# Designing a minibinder against a procollagen-proline 3-dioxygenase

The target is procollagen-proline 3-dioxygenase from Kyanoviridae. Every structure and every outcome described here was computed, not measured in a lab.

Target sequence: MKGIYLQYDFLSSAECFAVMSFYEANKDKTFLHEYNQSYPLQLHHFQEFHEFDYIHSRVVDYAEVLSKTKFEVHNFEIVKWGPKSKMKPHKDFSVDEWSAIVYLNDNYYGGKTRFTDQELEITPKQGTLVLFNGHAMRHSVSEILNGNRYTMAYWLENESV

Starting binder sequence: MIVAFKLTKREIYMAMQALMYAHLEDNEHVDSNPVYERNIRRLTAGFYKAKRSGEPAIVELDV

Backbone model:
């Protein structure tokens, strides 16, 4: 299996809007992530809200089919990235073997997911799932130049270890 | 200097994140720093030990 998988139209525009609306309704529970200047809404804020459980299950199902490995969501965030936010090239930890990004919007400039060793760049399109082995593949988020980037971010733990 | 910490699975993961961000602040490539790599290996082992036992694990770190 290749290290990067894309599924266009993974979410509809209406589903993306619902997730972004949930983020905005709960933005008083977000915090500034000082390293990358983003504003995550973290997993513990979702424990009492089950409307998006079907999305989490679909992400896990895709990862399990592609990897032939049992996963569970170890960490989950809905993240808003405003102008000047970025994330330097890095690899995720081995405990987070697979990662997923769902683009909730694409009306911004910059904020592209890059796989630096592969010289590959993902152009955001609303509703797209990007699934990748974040431990094996160095990746970054280029600087947001204009607008706000909203993503769902998943870190998946291998249940067999 | 090696210091031992008794940490839950969640605390170990948070420490791994803090170390990565601190290292990225100072370096362009995390995998080129042997102290970072060693500490991440130790935290990773502790993470799985805590996961298997359901109890905090002892982790030794270069501080």
């Amino acid at each position: 299996m290749k290290g990067i998988y894309l599924q266009y139209d993974f979410l509809s525009s209406a589903e993306c809007f619902a997730v972004m609306s949930f983020y905005e309704a709960n933005k008083d529970k977000t915090f500034l992530h000082e390293y990358n200047q983003s504003y995550p809404l973290q997993l513990h804020h979702f424990q009492e809200f089950h409307e998006f459980d079907y999305i989490h299950s679909r992400v896990v199902d895709y990862a399990e089919v592609l990897s032939k490995t049992k996963f569970e969501v170890h960490n989950f965030e809905i993240v808003k990235w405003g102008p000047k936010s970025k994330m330097k090239p890095h690899k995720d930890f081995s405990v987070d073997e697979w990662s997923a990004i769902v683009y909730l919007n694409d009306n911004y400039y910059g904020g592209k997911t890059r796989f630096t060793d592969q010289e590959l760049e993902i152009t955001p399109k609303q509703g797209t799932l990007v699934l990748f082995n974040g431990h094996a593949m160095r990746h970054s988020v280029s600087e947001i130049l204009n607008g706000n980037r909203y993503t769902m971010a998943y870190w998946l733990e291998n249940e067999s270890v | 200097m090696i210091v031992a910490f008794k940490l839950t699975k969640r605390e170990i993961y948070m420490a791994m994140q803090a170390l990565m961000y601190a290292h990225l602040e100072d370096n362009e490539h995390v995998d080129s720093n042997p102290v970072y790599e060693r500490n991440i290996r130790r935290l990773t082992a502790g993470f799985y030990k805590a996961k298997r036992s359901g109890e905090p694990a002892i982790v030794e770190l270069d501080v």

## Trial 1: Q17R/F47W

The first parent, meaning the best design so far, is the starting design. Q17, on the binder's helix 1, only grazes the target's N75 and F93. F47, on helix 2, packs against the target's H74, V95 and E157.

The Q17R/F47W variant's affinity for the target is estimated to be higher than that of the parent, so both changes carry forward. R17 now forms a salt bridge with the target's E77, while W47 keeps V95 and E157 but lets go of H74. The binder's R10 also gains an H-bond to N75. A positive side chain facing an acidic residue probably helps, though the two changes aren't separated.

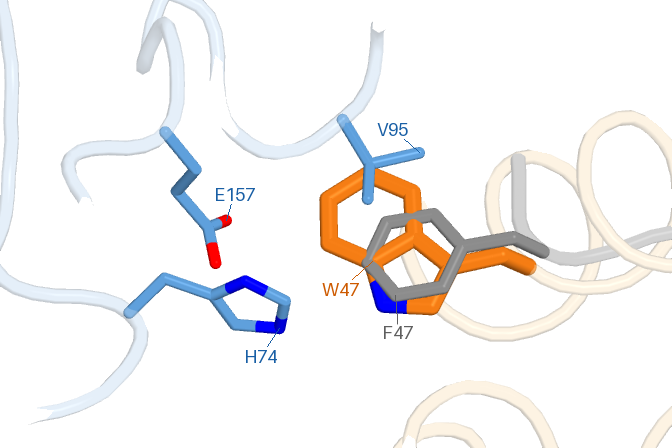
F47W, with the old side chain in gray, the new one in orange and the target's H74, V95 and E157 in blue. Here and below, any dashes link polar atoms that lie close in one sampled model; only those that persist from model to model count as bonds in the text.

## Trial 2: E25M/Y48W/K51L

E25, on helix 1, packs on the target's Y35. On helix 2, Y48 packs on V95 and V161, and K51 pairs with E157 while its side chain H-bonds to the backbone of N158 and V161.

Swap in E25M/Y48W/K51L and the binder is predicted to end up far weaker, so the parent stays. The model settles on no reliable placement, leaving no new contacts to read. One likely factor is K51L, since leucine can't replace lysine's charge or its H-bonds.

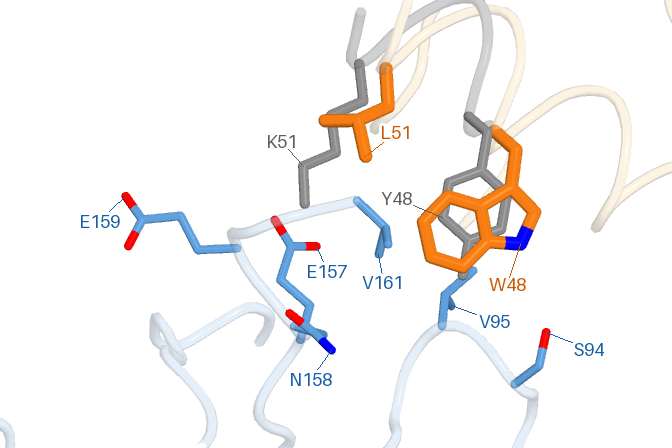
K51L and Y48W, shown with the target's S94, V95, E157, N158, E159 and V161.

## Trial 3: Y13F/M16I/E25Y/D31N

Y13, on helix 1, packs on the target's H74, N75, V95 and D96 and H-bonds to D96. Its helix neighbors M16 and E25 pack on F93 and Y35. D31, in the loop between the helices, has no steady contact in this parent.

Predicted affinity for the target after Y13F/M16I/E25Y/D31N: much reduced. The parent is kept. Again the modelled pose is too uncertain to interpret. Phenylalanine lacks the hydroxyl that tyrosine uses for H-bonding, which may contribute, but four changes at once leave the cause open.

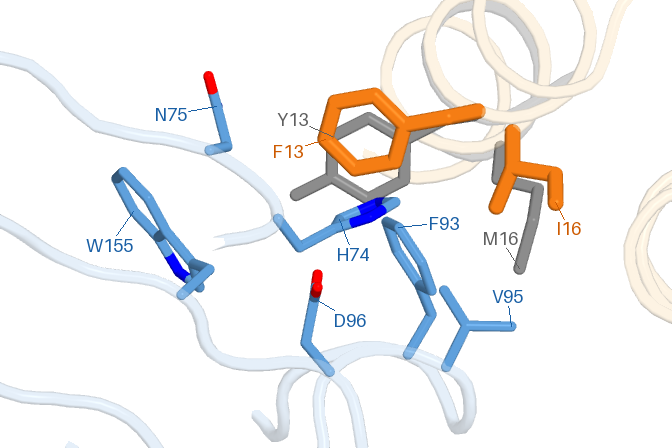
Y13F and M16I, shown with the target's H74, N75, F93, V95, D96 and W155.

## Trial 4: K9M/R17K/Y36L/Y48S

Two salt bridges from helix 1 are in play: K9 with the target's E157, and R17 with E77. On helix 2, Y36 merely brushes F93, and Y48 packs on V95 and V161.

Against the target, the K9M/R17K/Y36L/Y48S variant is predicted to perform far worse than the parent, which remains in place. No dependable pose emerges, so the new contacts are unknown. K9M removes a charge and Y48S removes an aromatic ring; either could hurt, and the trial can't say which does.

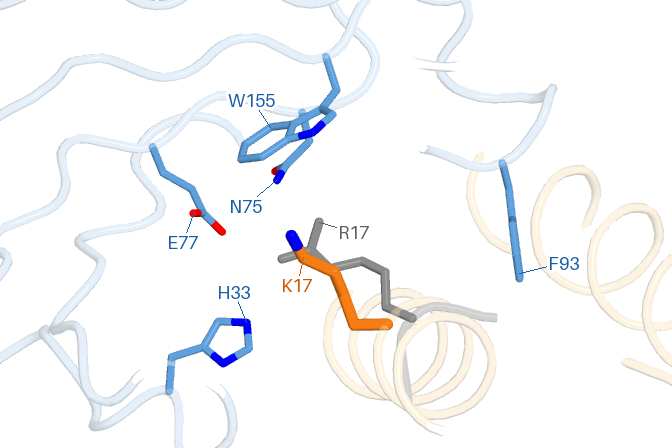
R17K, shown with the target's H33, N75, E77, F93 and W155.

## Trial 5: L19T/E25K/N27H/H29D

On helix 1, L19 touches nothing steadily and E25 packs on the target's Y35. N27 and H29, in the loop, have no steady contacts either.

The L19T/E25K/N27H/H29D variant's affinity for the target is estimated to be higher than that of the parent, and all four changes carry forward. K25 still packs on Y35, H27 makes an H-bond through its own backbone to K88, and D29 lightly touches P89 and R138. T19 remains without contact. Placing an acidic residue near the target's K88 and R138 plausibly helps, but the gain belongs to the group.

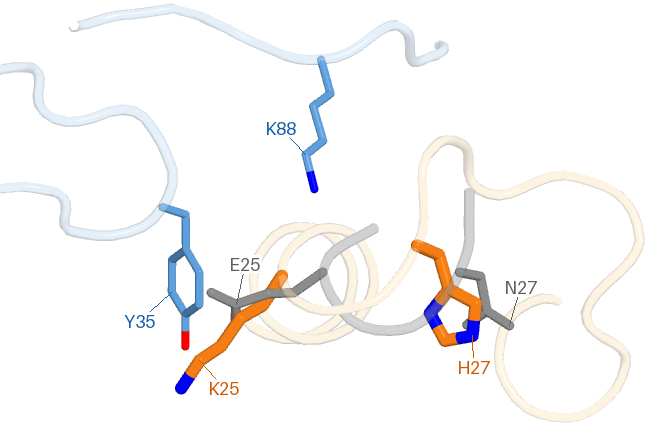
E25K and N27H, shown with the target's Y35 and K88.

## Trial 6: Y13F/M14Q/E28T/W47I

Y13 has the same packing and D96 H-bond as before. M14, also on helix 1, skims the target's Q42. E28, in the loop, forms a salt bridge with K88, and W47, on helix 2, packs on V95 and E157.

Swap in Y13F/M14Q/E28T/W47I and the binder is predicted to end up weaker; the parent stays. F13 still packs on H74, V95 and D96 but loses the H-bond. T28 and Q14 have no steady contact, and I47 reaches only V95. The likely reason is lost polar and aromatic contact, spread over several positions.

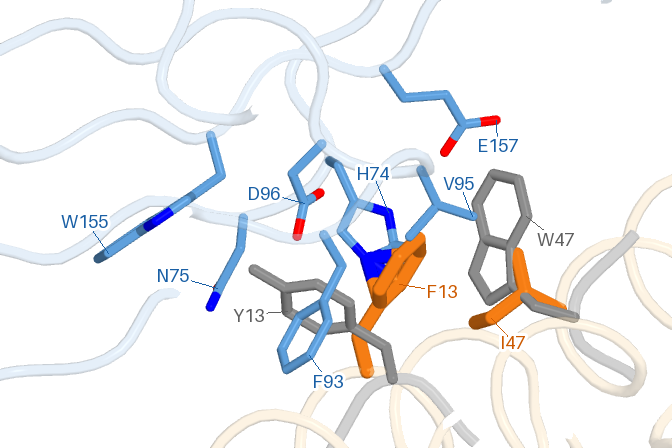
Y13F and W47I, shown with the target's H74, N75, F93, V95, D96, W155 and E157.

## Trial 7: Y13Q/Y21W/H27D

Y13 returns to the test, along with Y21, which packs on the target's Y35 and M87 from helix 1, and H27, whose backbone H-bonds to K88 from the loop.

Predicted affinity for the target after Y13Q/Y21W/H27D: reduced. The parent holds. Q13 packs on and H-bonds to H74 but loses N75, V95 and D96. W21 packs on H33 and Y35, and D27 hardly touches K88. Glutamine is polar but has no aromatic ring, which may explain the narrower contact at 13; the other two changes could matter too.

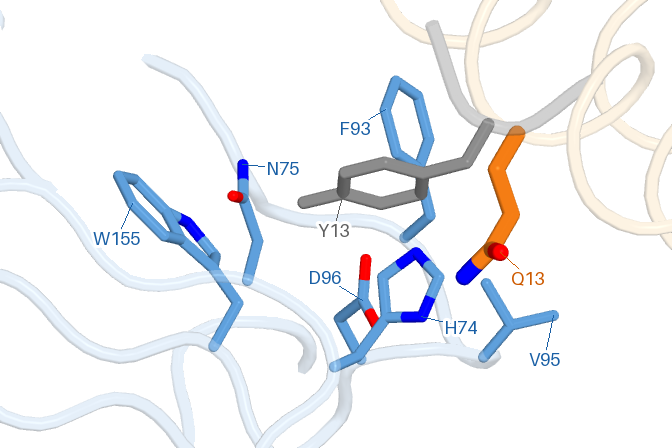
Y13Q, shown with the target's H74, N75, F93, V95, D96 and W155.

## Trial 8: R41A

R41 sits on helix 2 and has no steady contact with the target. This change is tested alone.

Against the target, the R41A variant is predicted to perform on par with the parent, and it is not carried forward. A41 touches nothing either, though the binder's Y48 and K51 now pack on V161. Removing a side chain that wasn't in contact would be expected to cost little.

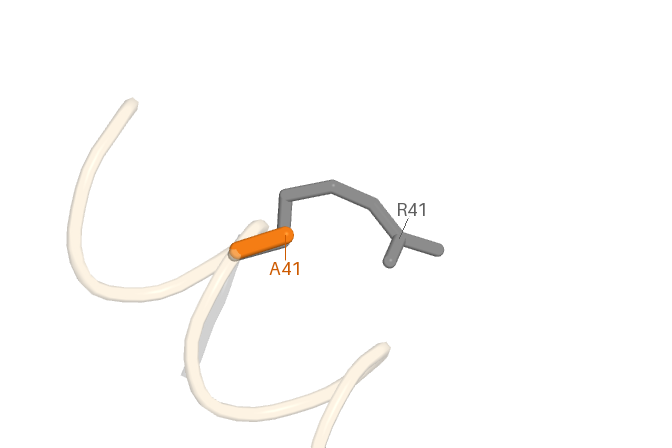
R41A, with no target residue close enough to be drawn.

## Trial 9: R10Q

R10, on helix 1, packs on the target's H44 and H-bonds to N75. It too is changed alone.

The R10Q variant's affinity for the target is estimated to be higher than that of the parent, so Q10 carries forward. It keeps the H-bond to N75 and gives up the packing on H44. Nearby, L24 regains packing on Y35 as K25 loses it. Glutamine is evidently polar enough to hold N75, but the contacts don't explain why the prediction improves.

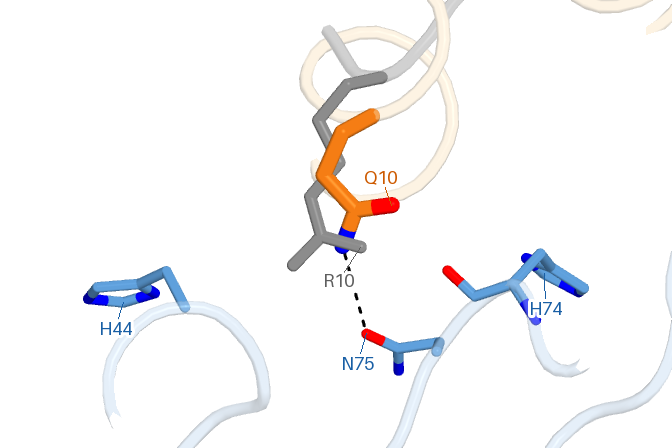
R10Q, shown with the target's H44, H74 and N75.

## Trial 10: Y13A

Now Y13 is changed by itself. In this parent it packs on the target's H74, N75, F93, V95 and D96, and still H-bonds to D96.

Swap in Y13A and the binder is predicted to end up far weaker, so Y13 stays. A13 just grazes H74. The binder's Q10 loses its H-bond to N75, and R17 loses both E77 and F93. Alanine has neither the ring nor the hydroxyl, and with no other change present, the predicted loss traces to this position.

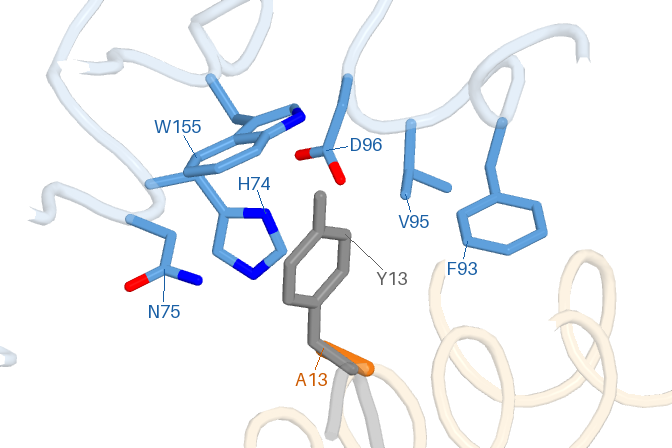
Y13A, shown with the target's H74, N75, F93, V95, D96 and W155.

## Trial 11: Q10M/Y48R/K51L

Q10 H-bonds to the target's N75. On helix 2, Y48 packs on V95 and V161, while K51 pairs with E157 and H-bonds to the backbone of N158 and V161.

Predicted affinity for the target after Q10M/Y48R/K51L: much reduced. The parent stays. The binder sits differently on the target: M10 packs on H44, R48 forms salt bridges with E72 and E157, and L51 packs on the target's Q47. New charge pairs evidently don't make up for what is lost, though the shifted pose hides each change's share.

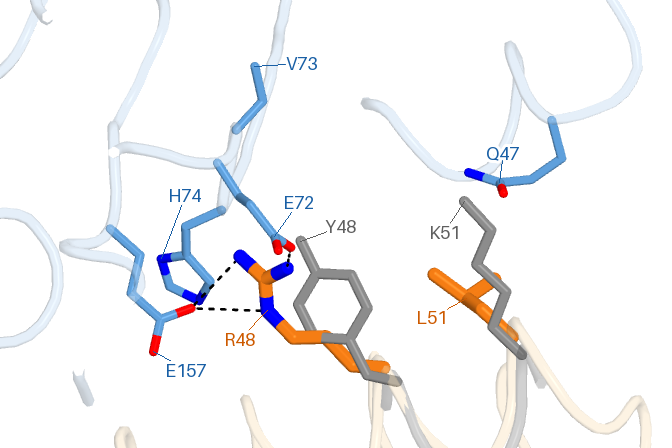
K51L and Y48R, with the old binder laid onto the new pose and the target's Q47, E72, V73, H74 and E157 shown.

## Trial 12: M20T/Y21S/L24Q/T44Q

Three of these residues line helix 1. M20 packs on the target's H90 and F93, Y21 on H33, Y35 and M87, and L24 on Y35, with a backbone H-bond to K88. T44, on helix 2, lies at the margin near S94 and V95.

Against the target, the M20T/Y21S/L24Q/T44Q variant is predicted to perform far worse than the parent, which is kept. The model gives no pose worth trusting. Smaller or more polar side chains probably can't supply the same greasy contact, but the blame can't be divided.

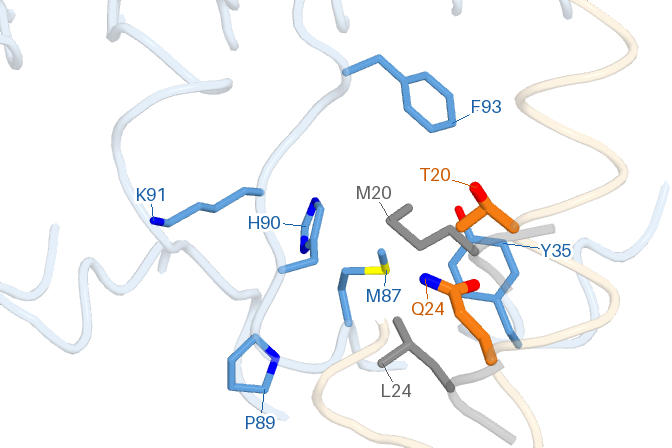
L24Q and M20T, shown with the target's Y35, M87, P89, H90, K91 and F93.

## Trial 13: R17Q/D31N

R17 holds its salt bridge with the target's E77 and packs on F93. D31, in the loop, has no steady contact.

The R17Q/D31N variant's affinity for the target is estimated to be far lower than that of the parent, so neither change is kept. Q17 only skims N75 and F93. N31 gains an H-bond to R138, and W47 packs on H74, but Q10 loses N75. Losing the positive charge opposite E77 is the likeliest reason, although D31N may contribute.

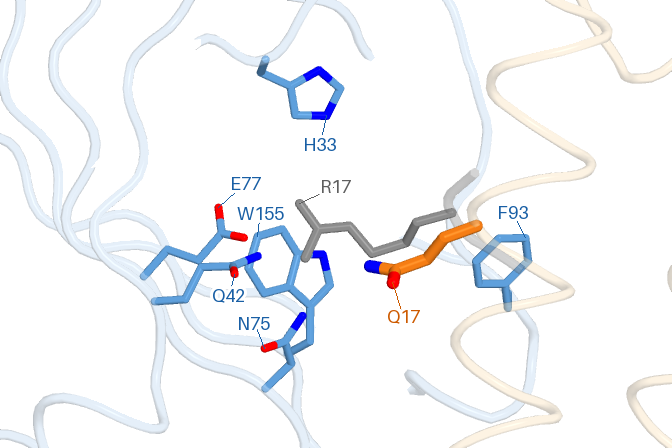
R17Q, shown with the target's H33, Q42, N75, E77, F93 and W155.

## Trial 14: V30G/R41A/R52E

None of these residues has a steady contact with the target: V30 lies in the loop, and R41 and R52 on helix 2.

Swap in V30G/R41A/R52E and the binder is predicted to end up stronger. All three changes carry forward. The new residues touch nothing steadily, but nearby D29 now packs on the target's H90 and R138. M16 loses V95, and K51 loses V161. Glycine may let the loop adjust, yet the contacts don't settle the cause; R41A alone made no difference in an earlier parent.

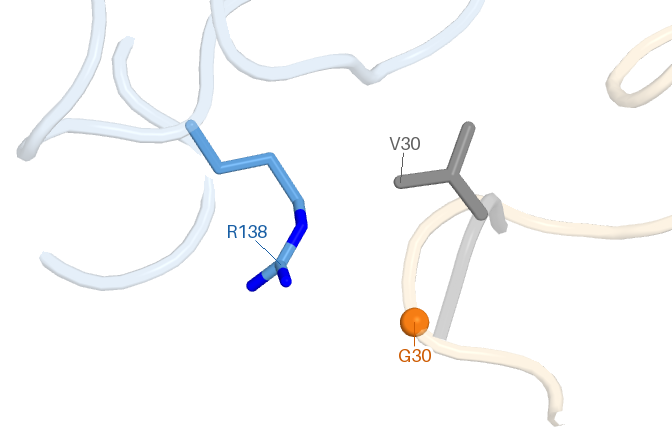
V30G, with the old binder laid onto the new pose and the target's R138 shown.

## Trial 15: E28Q/Y48R

E28 forms a salt bridge with the target's K88 from the loop. Y48, on helix 2, packs on V95.

Predicted affinity for the target after E28Q/Y48R: much reduced. The parent remains. Q28 scarcely meets K88, and R48 H-bonds to S94 instead of packing on V95. Y21 gains an H-bond to H33. Glutamine has no charge to offer K88, and arginine has no aromatic ring for V95; either loss could be responsible.

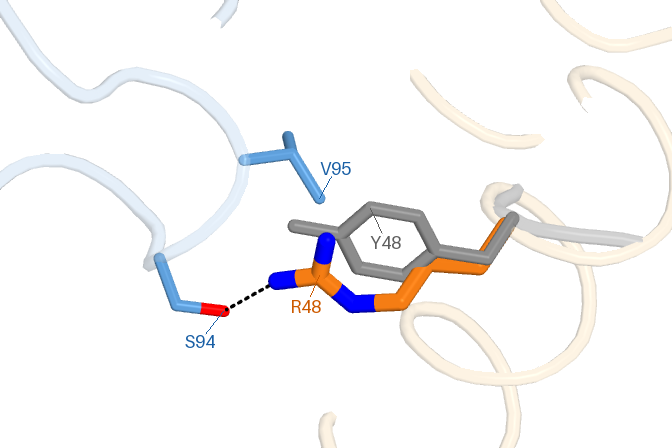
Y48R, shown with the target's S94 and V95.

## Trial 16: Y13S

Y13 is again changed alone, starting from its packing on the target's H74, N75, F93, V95 and D96 and its H-bond to D96.

Against the target, the Y13S variant is predicted to perform far worse than the parent, so Y13 remains. S13 makes an H-bond to H74, but all the old packing goes. M16 picks up V95 and K51 a salt bridge with E159, while R17 loses F93. A small hydroxyl side chain apparently can't stand in for tyrosine's ring.

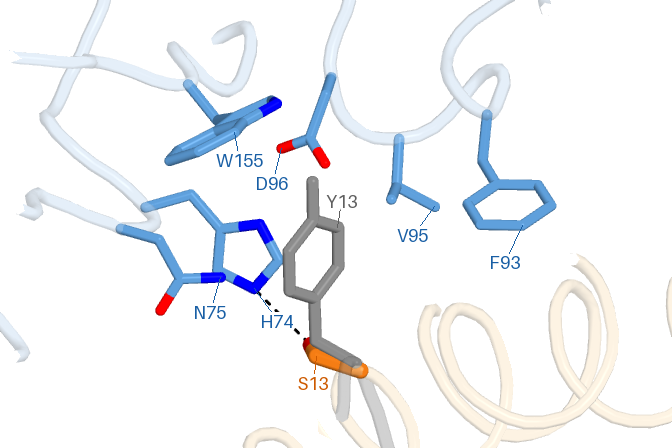
Y13S, shown with the target's H74, N75, F93, V95, D96 and W155.

## Trial 17: E28D/S32P/I40M/W47H

In the loop, E28 pairs with the target's K88 and S32 touches nothing steadily. On helix 2, I40 packs on F93, and W47 on V95 and E157.

The E28D/S32P/I40M/W47H variant's affinity for the target is estimated to be lower than that of the parent, which stays. D28 keeps the salt bridge, M40 keeps F93, and P32 has no contact. H47 packs on V95 and H-bonds to E157. Q10 loses N75, and Y13 loses V95. Histidine's smaller ring may fill less space than tryptophan's, but the cause remains shared.

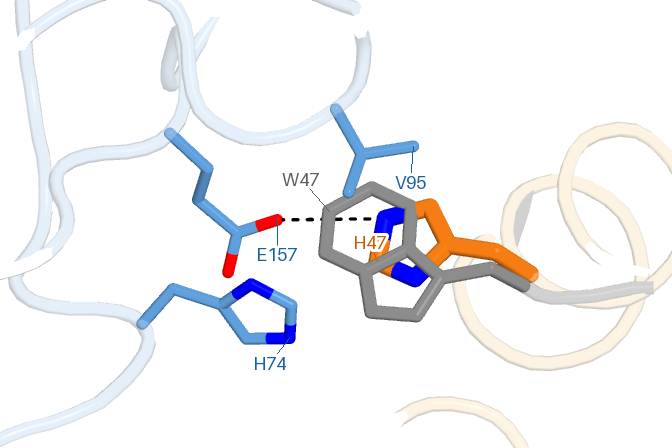
W47H, shown with the target's H74, V95 and E157.

## Trial 18: M20H/A22Q/K25E/W47H

On helix 1, M20 packs on the target's H90 and F93, while A22 and K25 brush Y35. W47, on helix 2, packs on V95 and E157.

Swap in M20H/A22Q/K25E/W47H and the binder is predicted to end up far weaker, leaving the parent unchanged. H20 still packs on H90 and F93, E25 packs on Y35, and H47 packs on H74 and V95 and H-bonds to E157. Q22 has no steady contact. Q10 loses N75, and D29 loses its packing on R138. Those losses may matter, but the direct contacts alone don't explain so large a drop.

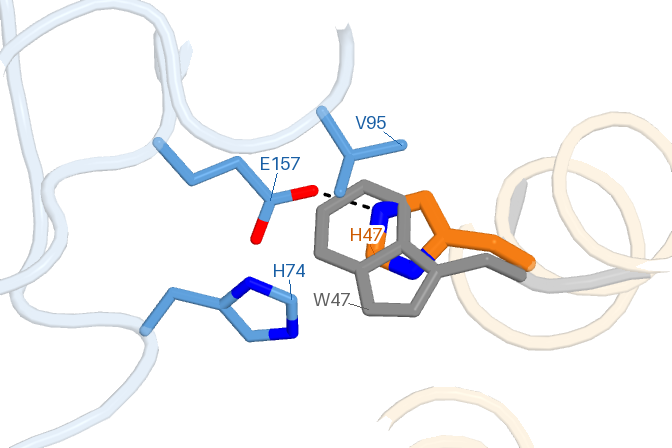
W47H, shown with the target's H74, V95 and E157.

## The final design

The best design is the parent set in Trial 14. It combines the changes from Trials 1, 5, 9 and 14, and its predicted affinity is far higher than the starting design's.

Final binder sequence: MIVAFKLTKQEIYMAMRATMYAHLKDHEDGDSNPVYERNIARLTAGWYKAKESGEPAIVELDV

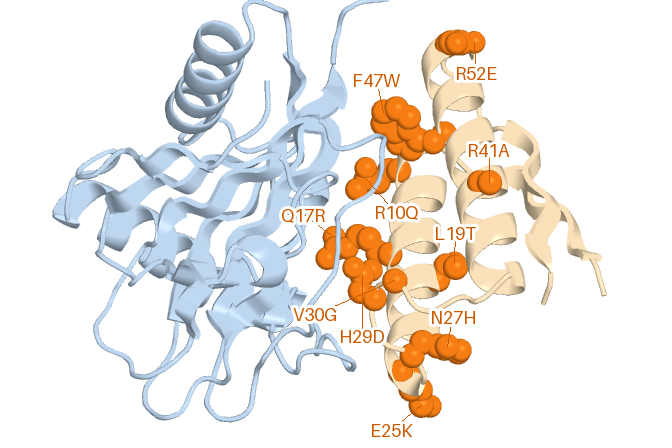
The whole final complex, with the target in pale blue, the binder in pale orange and the side chains that differ from the start as orange spheres.

## What this target wants from a binder

The predictions favor a tyrosine at position 13 above all. It packs across the target's H74, N75, F93, V95 and D96 and H-bonds to D96. Alanine and serine, each tested alone, are both predicted to be far worse, and the groups containing phenylalanine or glutamine also lose ground.

They also favor charges that match the target's. R17 faces E77, K9 and K51 face E157, and E28 and D29 face K88 and R138. Every group that altered 9, 17, 28 or 51 after Trial 1 fared worse, though none isolates the position. E28D kept its salt bridge and its group still fell, so a charge pair isn't enough by itself.

Around these charges, the interface uses bulk. M16, M20 and I40 pack on F93, Y21 on H33, Y35 and M87, and W47 and Y48 on V95. Small or polar replacements here came in losing groups, so they look risky, not proven harmful. The same doubt applies to isoleucine or histidine at 47, and to tryptophan, serine or arginine at 48.

Position 10 favors glutamine over arginine, the one improvement here tied to a single change. Away from the contacts there is more freedom: R41A alone is predicted to be neutral. The loop still deserves care, because the groups that improved the prediction include changes there.

For a next design, the predictions favor keeping Y13, preserving the charge pairs and the bulky contacts, and testing changes singly wherever a group has left the cause unclear.